The target was the iron-only hydrogenase system regulator from Bacillota: MEERVAIIGIFITDSSAAAKVNDLLHEYSDCIIGRMGVPCREKSMNIISIIVSAEPGRISALSGRLGRIEGISSKAMQAQVKPGASS

The starting antibody Fv, numbered sequentially along each chain, was: VH: QVQLVQSGAEVKKPGASVKVSCKASGYRFLHSAMHWVRQAPGQGLEWMGYIKPYFDETNYHQNFKDRVTMTRDTSISTAYMELSRLRSDDTAVYYCARESHYGYIPSGFDPWGQGTTVTVSS VL: DIVMSQSPSSLSASVGDRVTITCKSSQSLYDSLFGKDLLAWYQQKPGKSPKLLIYWADKLESGVPDRFSGSGSGTDFTLTISSLQPEDFATYYCQQYLDGFTFGQGTKLEIK

Here is the predicted structure of the unmutated complex.
Amino acid sequence: MEERVAIIGIFITDSSAAAKVNDLLHEYSDCIIGRMGVPCREKSMNIISIIVSAEPGRISALSGRLGRIEGISSKAMQAQVKPGASS
Amino acid sequence: QVQLVQSGAEVKKPGASVKVSCKASGYRFLHSAMHWVRQAPGQGLEWMGYIKPYFDETNYHQNFKDRVTMTRDTSISTAYMELSRLRSDDTAVYYCARESHYGYIPSGFDPWGQGTTVTVSS
Amino acid sequence: DIVMSQSPSSLSASVGDRVTITCKSSQSLYDSLFGKDLLAWYQQKPGKSPKLLIYWADKLESGVPDRFSGSGSGTDFTLTISSLQPEDFATYYCQQYLDGFTFGQGTKLEIK
């Protein structure tokens, strides 16, 4: 099965959930190819964006496991992976 | 076992270029940034830049930006650092090092390659 | 660049001694998103590459002896070796990785 690239946005509203999120992402560290985050003081949350490359089932598993953590919300957006336009 | 194995020592004349290789094994090469750090004799560690292999993204320290090129060959899990227009003060040990993370939080450089000695002399 | 200053530049100590090395950054290394100070400590023995000891200022890397510990926050950080062993002769570097990547100048630890 070919790997897919996805962006997973994670919104942490309960700071006590941050460690659980990070531990879960560590289990999937072999698929994470990009990491970005910002605090959002206006909404009392932290926003984490990760870019993953993995089989679709593994991306779905990560997304589902994130959904079980209280105090966060997350969404996955799968990019369509194509050969480069110039190649 | 995560390992970074670098190419052998080089002796160069001023004005030449050197290209050091760093072969990775034991982890997914595409998924971690590779950093290059040098150390002149008796001196400390100087960060030169990184390459992120997945999207071929590079970031160079200002001091090297016009002379360094970092590349990779994903088919053999190998990163390269090329430094051009060499001068005697480029004599140093050059290290590659993998950027480490725990989850989404960076956790320093681990592991490091064994180092490649580059000597620049007239 | 964030400037990293270590002290002392060198020190001599005996086996069994408690040793402390300090590192000071020109600006805070605290990342409010993660609640971590993005500071690492490395050990480098003569002729060898650096080895990661501590990350997030106070988290011990797997496989590193627990006589090593890190402390501090913001701009002031300390590496402590609680009971110096013969294999601890090395140069120690702190490194910030909050904004760019810069190392302290190093602290050479020698046995008396």

All structures and effects on binding were computed from predictions of the interface, not measured.

The first design carried heavy H31->F, and predicted binding was about the same. Histidine had hydrogen-bonded to the backbone of target D30 and touched C31 and I33. Phenylalanine met target T13 and G71 instead, in a different pose. The starting design remained the current lead.

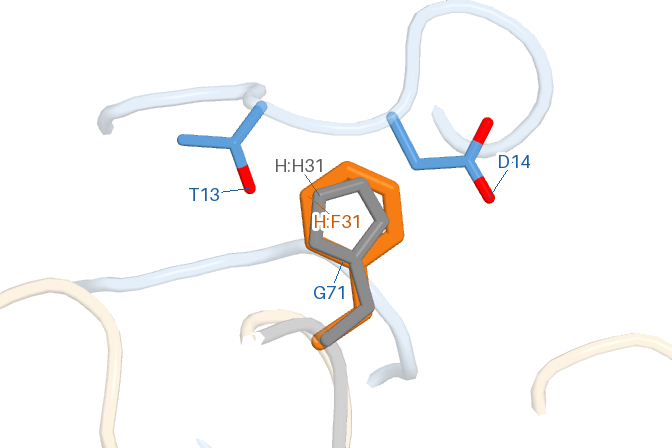
Heavy H31->F is overlaid in the new pose near target T13, D14 and G71, with the old side chain gray, the new orange and the target blue. These views use one predicted model apiece and draw its polar contacts as dashes; the description keeps to bonds found in a majority of the models.

With light S32->E and L33->I together, the modelled interaction became much stronger. Serine had only grazed target P39, whereas glutamate rested against it and formed a salt bridge with target R41. Isoleucine kept leucine's packing on target G37, V38, P39 and N46, lost a backbone hydrogen bond to N46 and reached I48. Nearby, light F34 gained target A18, and heavy Y104 traded packing on target N22 and L25 for M36 and a hydrogen bond to the G37 backbone. Neither replacement could be credited alone, and both were carried forward.

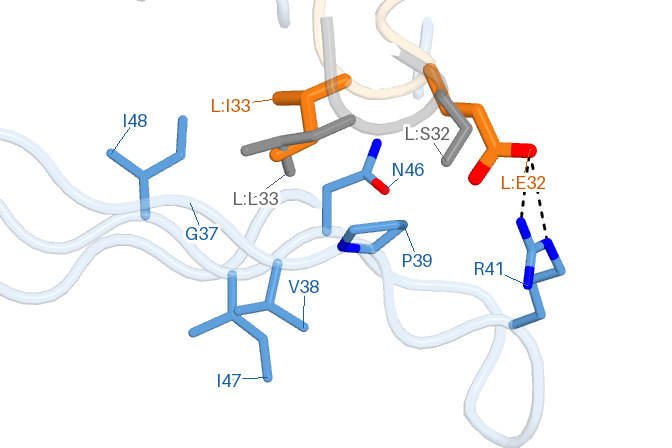
Light S32->E and L33->I are shown with target P39, R41, N46 and I48.

A design combining heavy H101->M and light I33->F was predicted to bind much more weakly than the current lead. Methionine retained histidine's contact with target R35. Phenylalanine gained target M36 but lost N46, while heavy Y104 lost its M36 contact and G37 hydrogen bond. The pairing obscured each replacement's share.

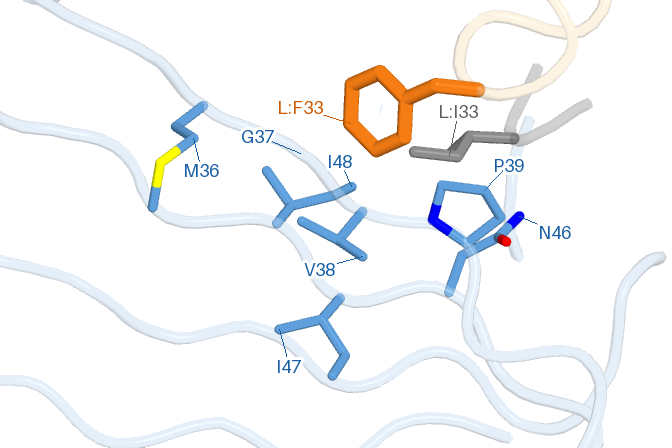
Light I33->F is shown with target M36, G37, V38 and P39.

Heavy Y104->I with light F34->V greatly underperformed in silico. Tyrosine had lain along target R35, M36 and G37, phenylalanine against A18 and N22, and both had touched I48. Smaller side chains may have covered this surface poorly, but the complex could not be modelled reliably.

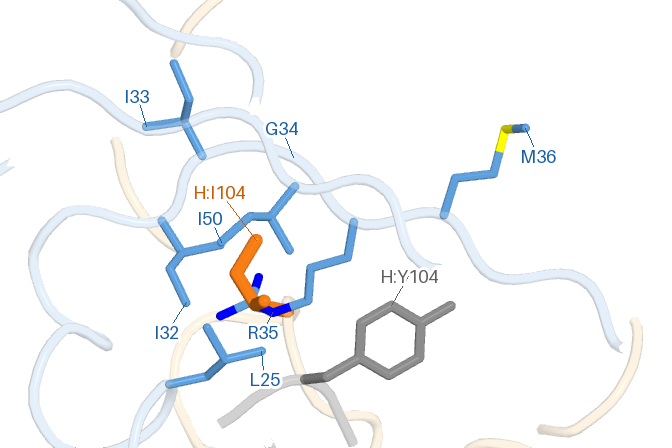
Heavy Y104->I is overlaid on the earlier pose near target L25, R35 and M36.

Heavy Y102->R was expected to give a much weaker binder. Tyrosine had hydrogen-bonded to target N22 and D23 and leaned on H26. Arginine found no lasting partner, and the pose changed. A positive charge near the acidic D23 apparently could not substitute for the ring's fit against this helix.

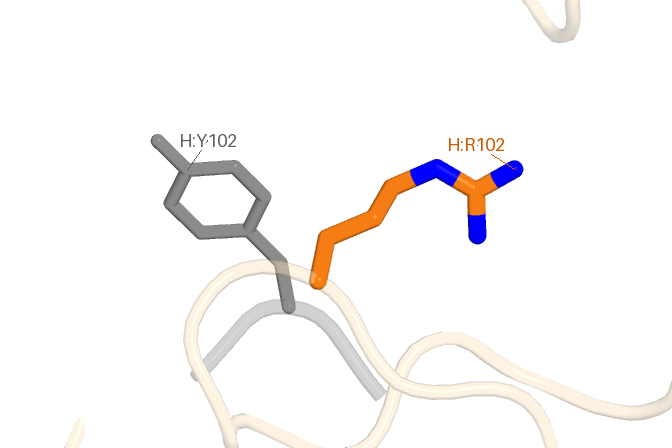
Heavy Y102->R is shown with the old binder overlaid on the new pose.

After heavy G103->H, the modelled interaction became far weaker. The backbone of this CDR-H3 glycine had hydrogen-bonded to target H26 and R35. So close an approach probably left little room for a ring, although the variant gave no dependable pose to confirm this.

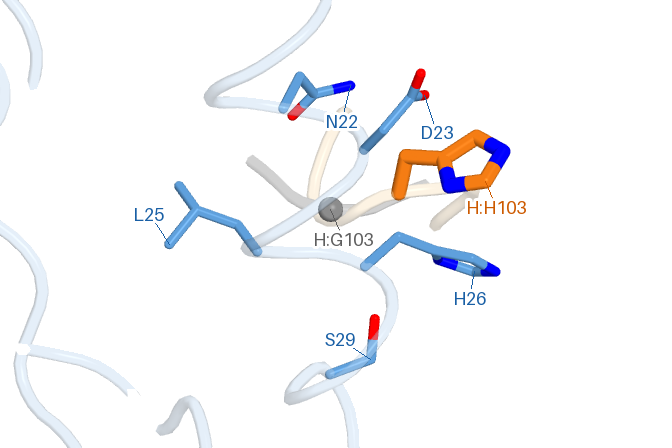
Heavy G103->H is overlaid on the earlier pose near target N22, L25 and H26.

The design with heavy Y104->G was predicted to bind far more weakly. Glycine removed the side chain that had covered target R35, M36, G37 and I48, and the antibody's placement became uncertain. Lost packing and a more flexible loop were both plausible causes.

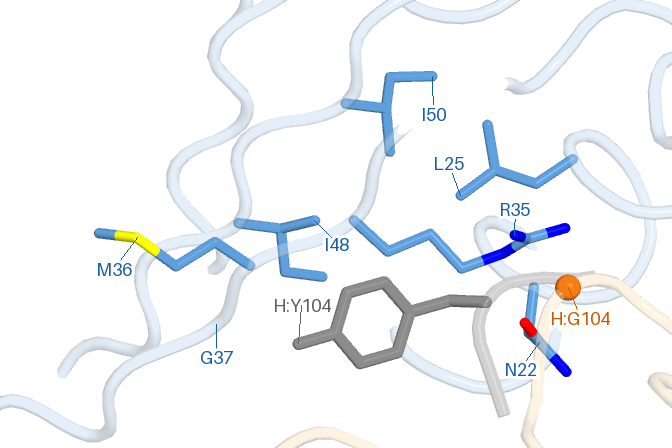
Heavy Y104->G is overlaid on the earlier pose near target R35, G37 and I48.

On its own, light I33->F underperformed by a wide margin in silico. Phenylalanine touched the same target residues as isoleucine, but heavy Y104 lost its hold on target M36 and the G37 backbone, and light F34 left target A18. The larger ring seemed to fit at its neighbours' expense.

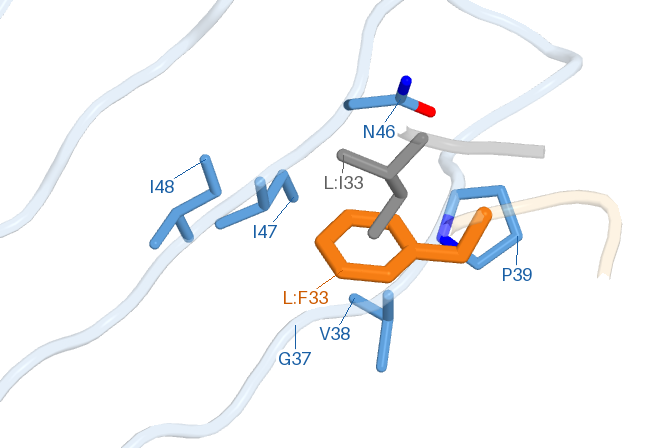
Light I33->F is shown with target G37, P39, N46 and I48.

Light E32->I and F34->L together made the modelled interaction much weaker. Isoleucine touched target R41 but, being uncharged, could not form the salt bridge. Leucine kept none of phenylalanine's contacts with target A18, N22 and I48. Either loss could have mattered.

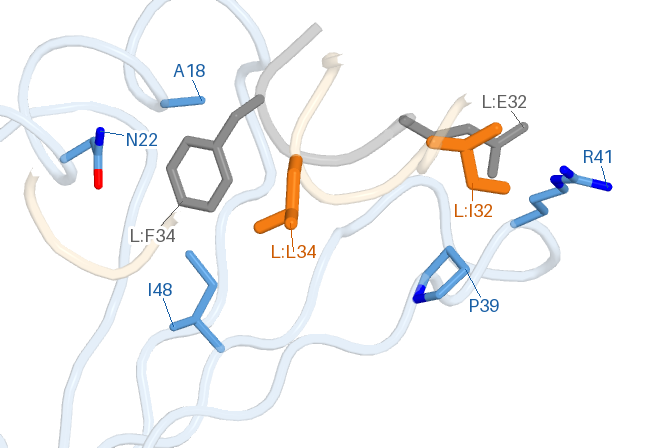
Light E32->I and F34->L are shown with target A18, N22, P39 and R41.

With heavy Y102->H, the antibody was expected to be a far weaker binder. The contacts with target N22, D23 and H26 disappeared, and the pose changed. Since neither histidine nor arginine could stand in, the helix appeared to favor tyrosine's larger ring, its hydroxyl, or both.

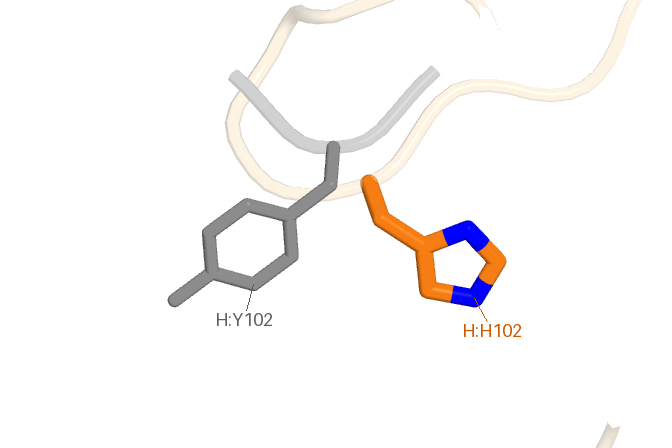
Heavy Y102->H is shown with both binders superimposed in the new pose.

Light E32->T was predicted to bind much more weakly. Threonine merely brushed target N46, giving up both the P39 contact and the R41 salt bridge. This single replacement suggested that glutamate's reach and negative charge were valuable here.

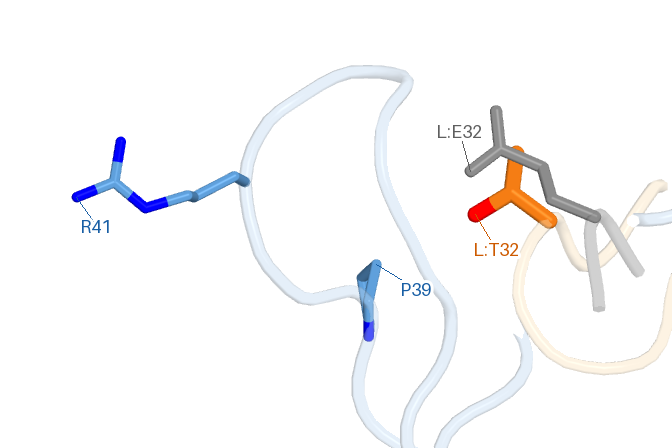
Light E32->T is shown with target P39 and R41.

Heavy F55->I substantially underperformed in silico. This CDR-H2 phenylalanine had rested on target I33, and no trustworthy pose emerged without it. Isoleucine is also hydrophobic, so the ring's size or flat shape probably mattered.

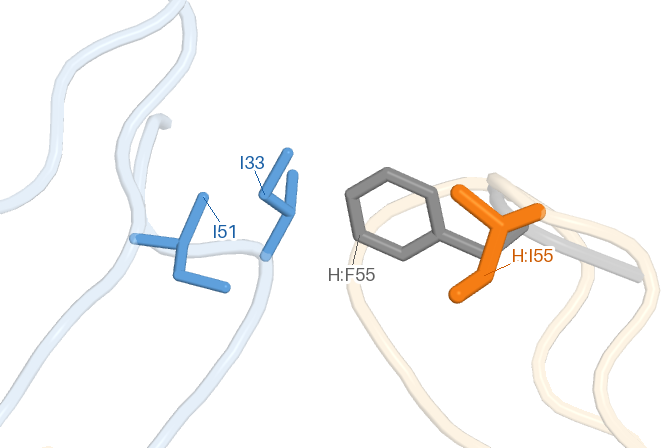
Heavy F55->I is overlaid on the earlier pose near target I33 and I51.

With heavy L30->A, the modelled interaction became stronger. Neither residue at this CDR-H1 position touched the target consistently, so the contacts did not explain the gain. The replacement joined light E32 and I33 in the current lead.

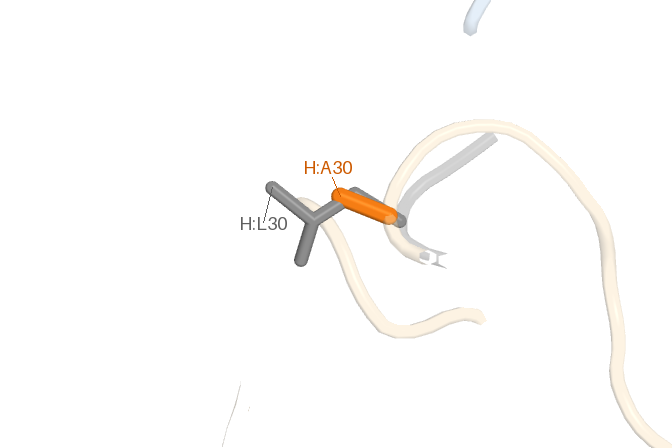
Heavy L30->A is shown in close-up.

The design pairing heavy H31->N with heavy G103->E was expected to be a much weaker binder. In an altered pose, asparagine hydrogen-bonded to target T13 in place of D30. Glutamate only skimmed target K20, and glycine's bonds to H26 and R35 were gone. This fitted a need for glycine, though the effects were not separated.

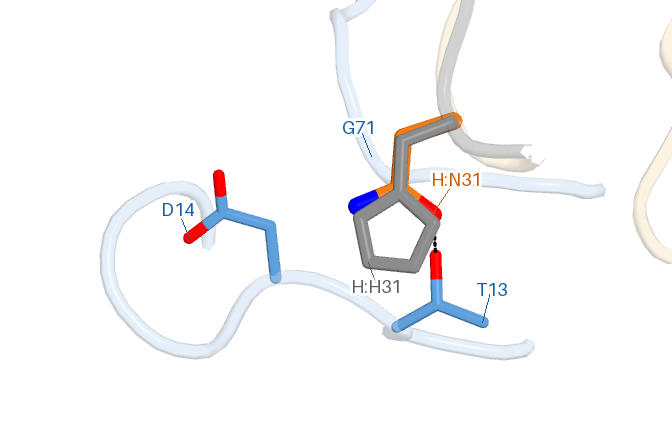
Heavy H31->N is overlaid in the new pose near target T13, D14 and G71.

Heavy Y102->G with heavy Y104->T was predicted to bind far more weakly. Glycine made only glancing contact with target N22 and H26, and threonine retained only target R35. The hydrogen bonds from both positions vanished, suggesting that small residues could not hold CDR-H3 against the helix and strand.

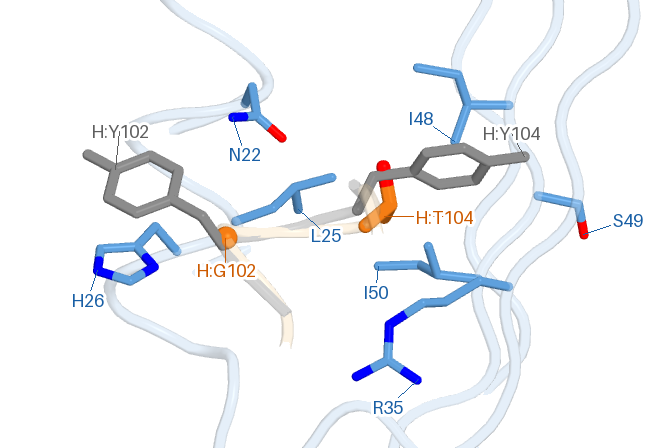
Heavy Y102->G and Y104->T are shown with target N22, H26, R35 and I48.

Light F34->L alone greatly underperformed in silico. Leucine again failed to hold target A18, N22 and I48. Light I33 also lost target I48, and heavy Y104 shifted from target M36 and G37 toward N22 and L25. The ring therefore seemed both to contact the target and to brace its neighbours.

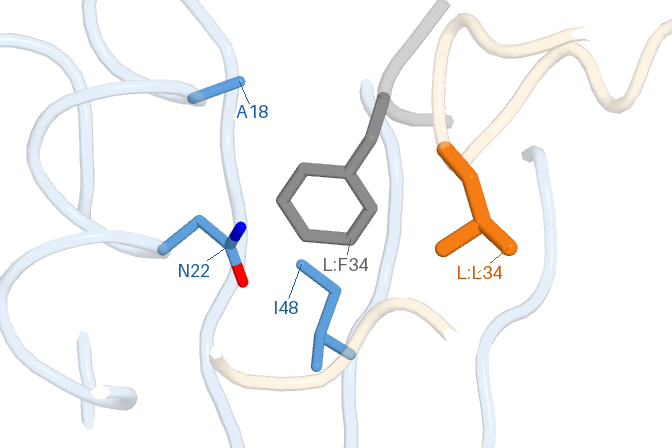
Light F34->L is shown with target A18, N22 and I48.

The design with heavy Y104->F was predicted to bind more tightly. Removing the hydroxyl sacrificed the hydrogen bond to target G37, but the backbone bond to N22 survived. The ring kept target R35, M36 and I48 and added packing on L25, G37 and I50. Elsewhere, heavy F55 gained target I51, heavy Y54 lost a hydrogen bond to target S53, and heavy R28 left target D30. This largely nonpolar site apparently suited a plain ring better, and the replacement was kept.

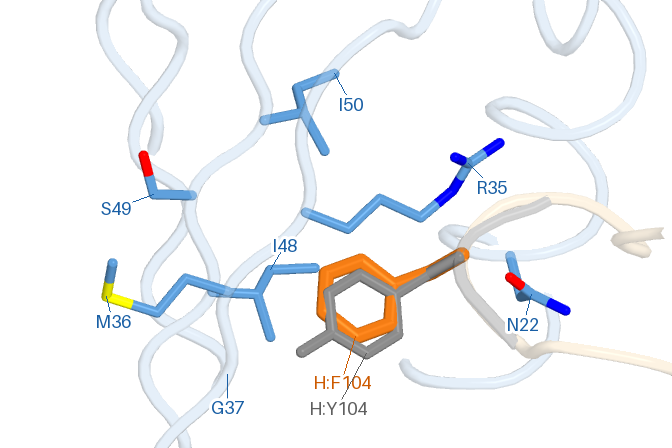
Heavy Y104->F is shown with target R35, M36, G37, I48 and I50.

The best design overall combined heavy L30->A and Y104->F with light S32->E and L33->I, and was predicted to bind much more tightly than the start: VH: QVQLVQSGAEVKKPGASVKVSCKASGYRFAHSAMHWVRQAPGQGLEWMGYIKPYFDETNYHQNFKDRVTMTRDTSISTAYMELSRLRSDDTAVYYCARESHYGFIPSGFDPWGQGTTVTVSS VL: DIVMSQSPSSLSASVGDRVTITCKSSQSLYDEIFGKDLLAWYQQKPGKSPKLLIYWADKLESGVPDRFSGSGSGTDFTLTISSLQPEDFATYYCQQYLDGFTFGQGTKLEIK

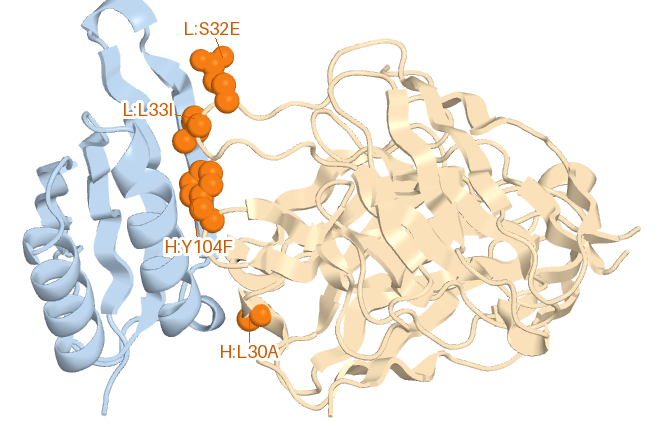
The final complex is shown with the target pale blue, the binder pale orange and the replaced side chains as orange spheres.

Against this target, the predictions favored a CDR-H3 with glycine between two aromatic residues: heavy Y102 against the helix at target N22, D23 and H26, heavy G103 bonding through its backbone to target H26 and R35, and heavy F104 on the nonpolar surface around target L25, I48 and I50. In CDR-L1, they favored an acidic light E32 beside target R41, an aliphatic light I33 along target G37 to P39, and an aromatic light F34 over target A18, N22 and I48. They also preferred a ring at heavy F55, against target I33 and I51, and, for unclear reasons, alanine over leucine at heavy position 30.

The changes to avoid, by these predictions, were adding a large side chain at heavy G103, exchanging those aromatic residues for smaller or charged ones, putting a ring at light I33, and removing the charge at light E32.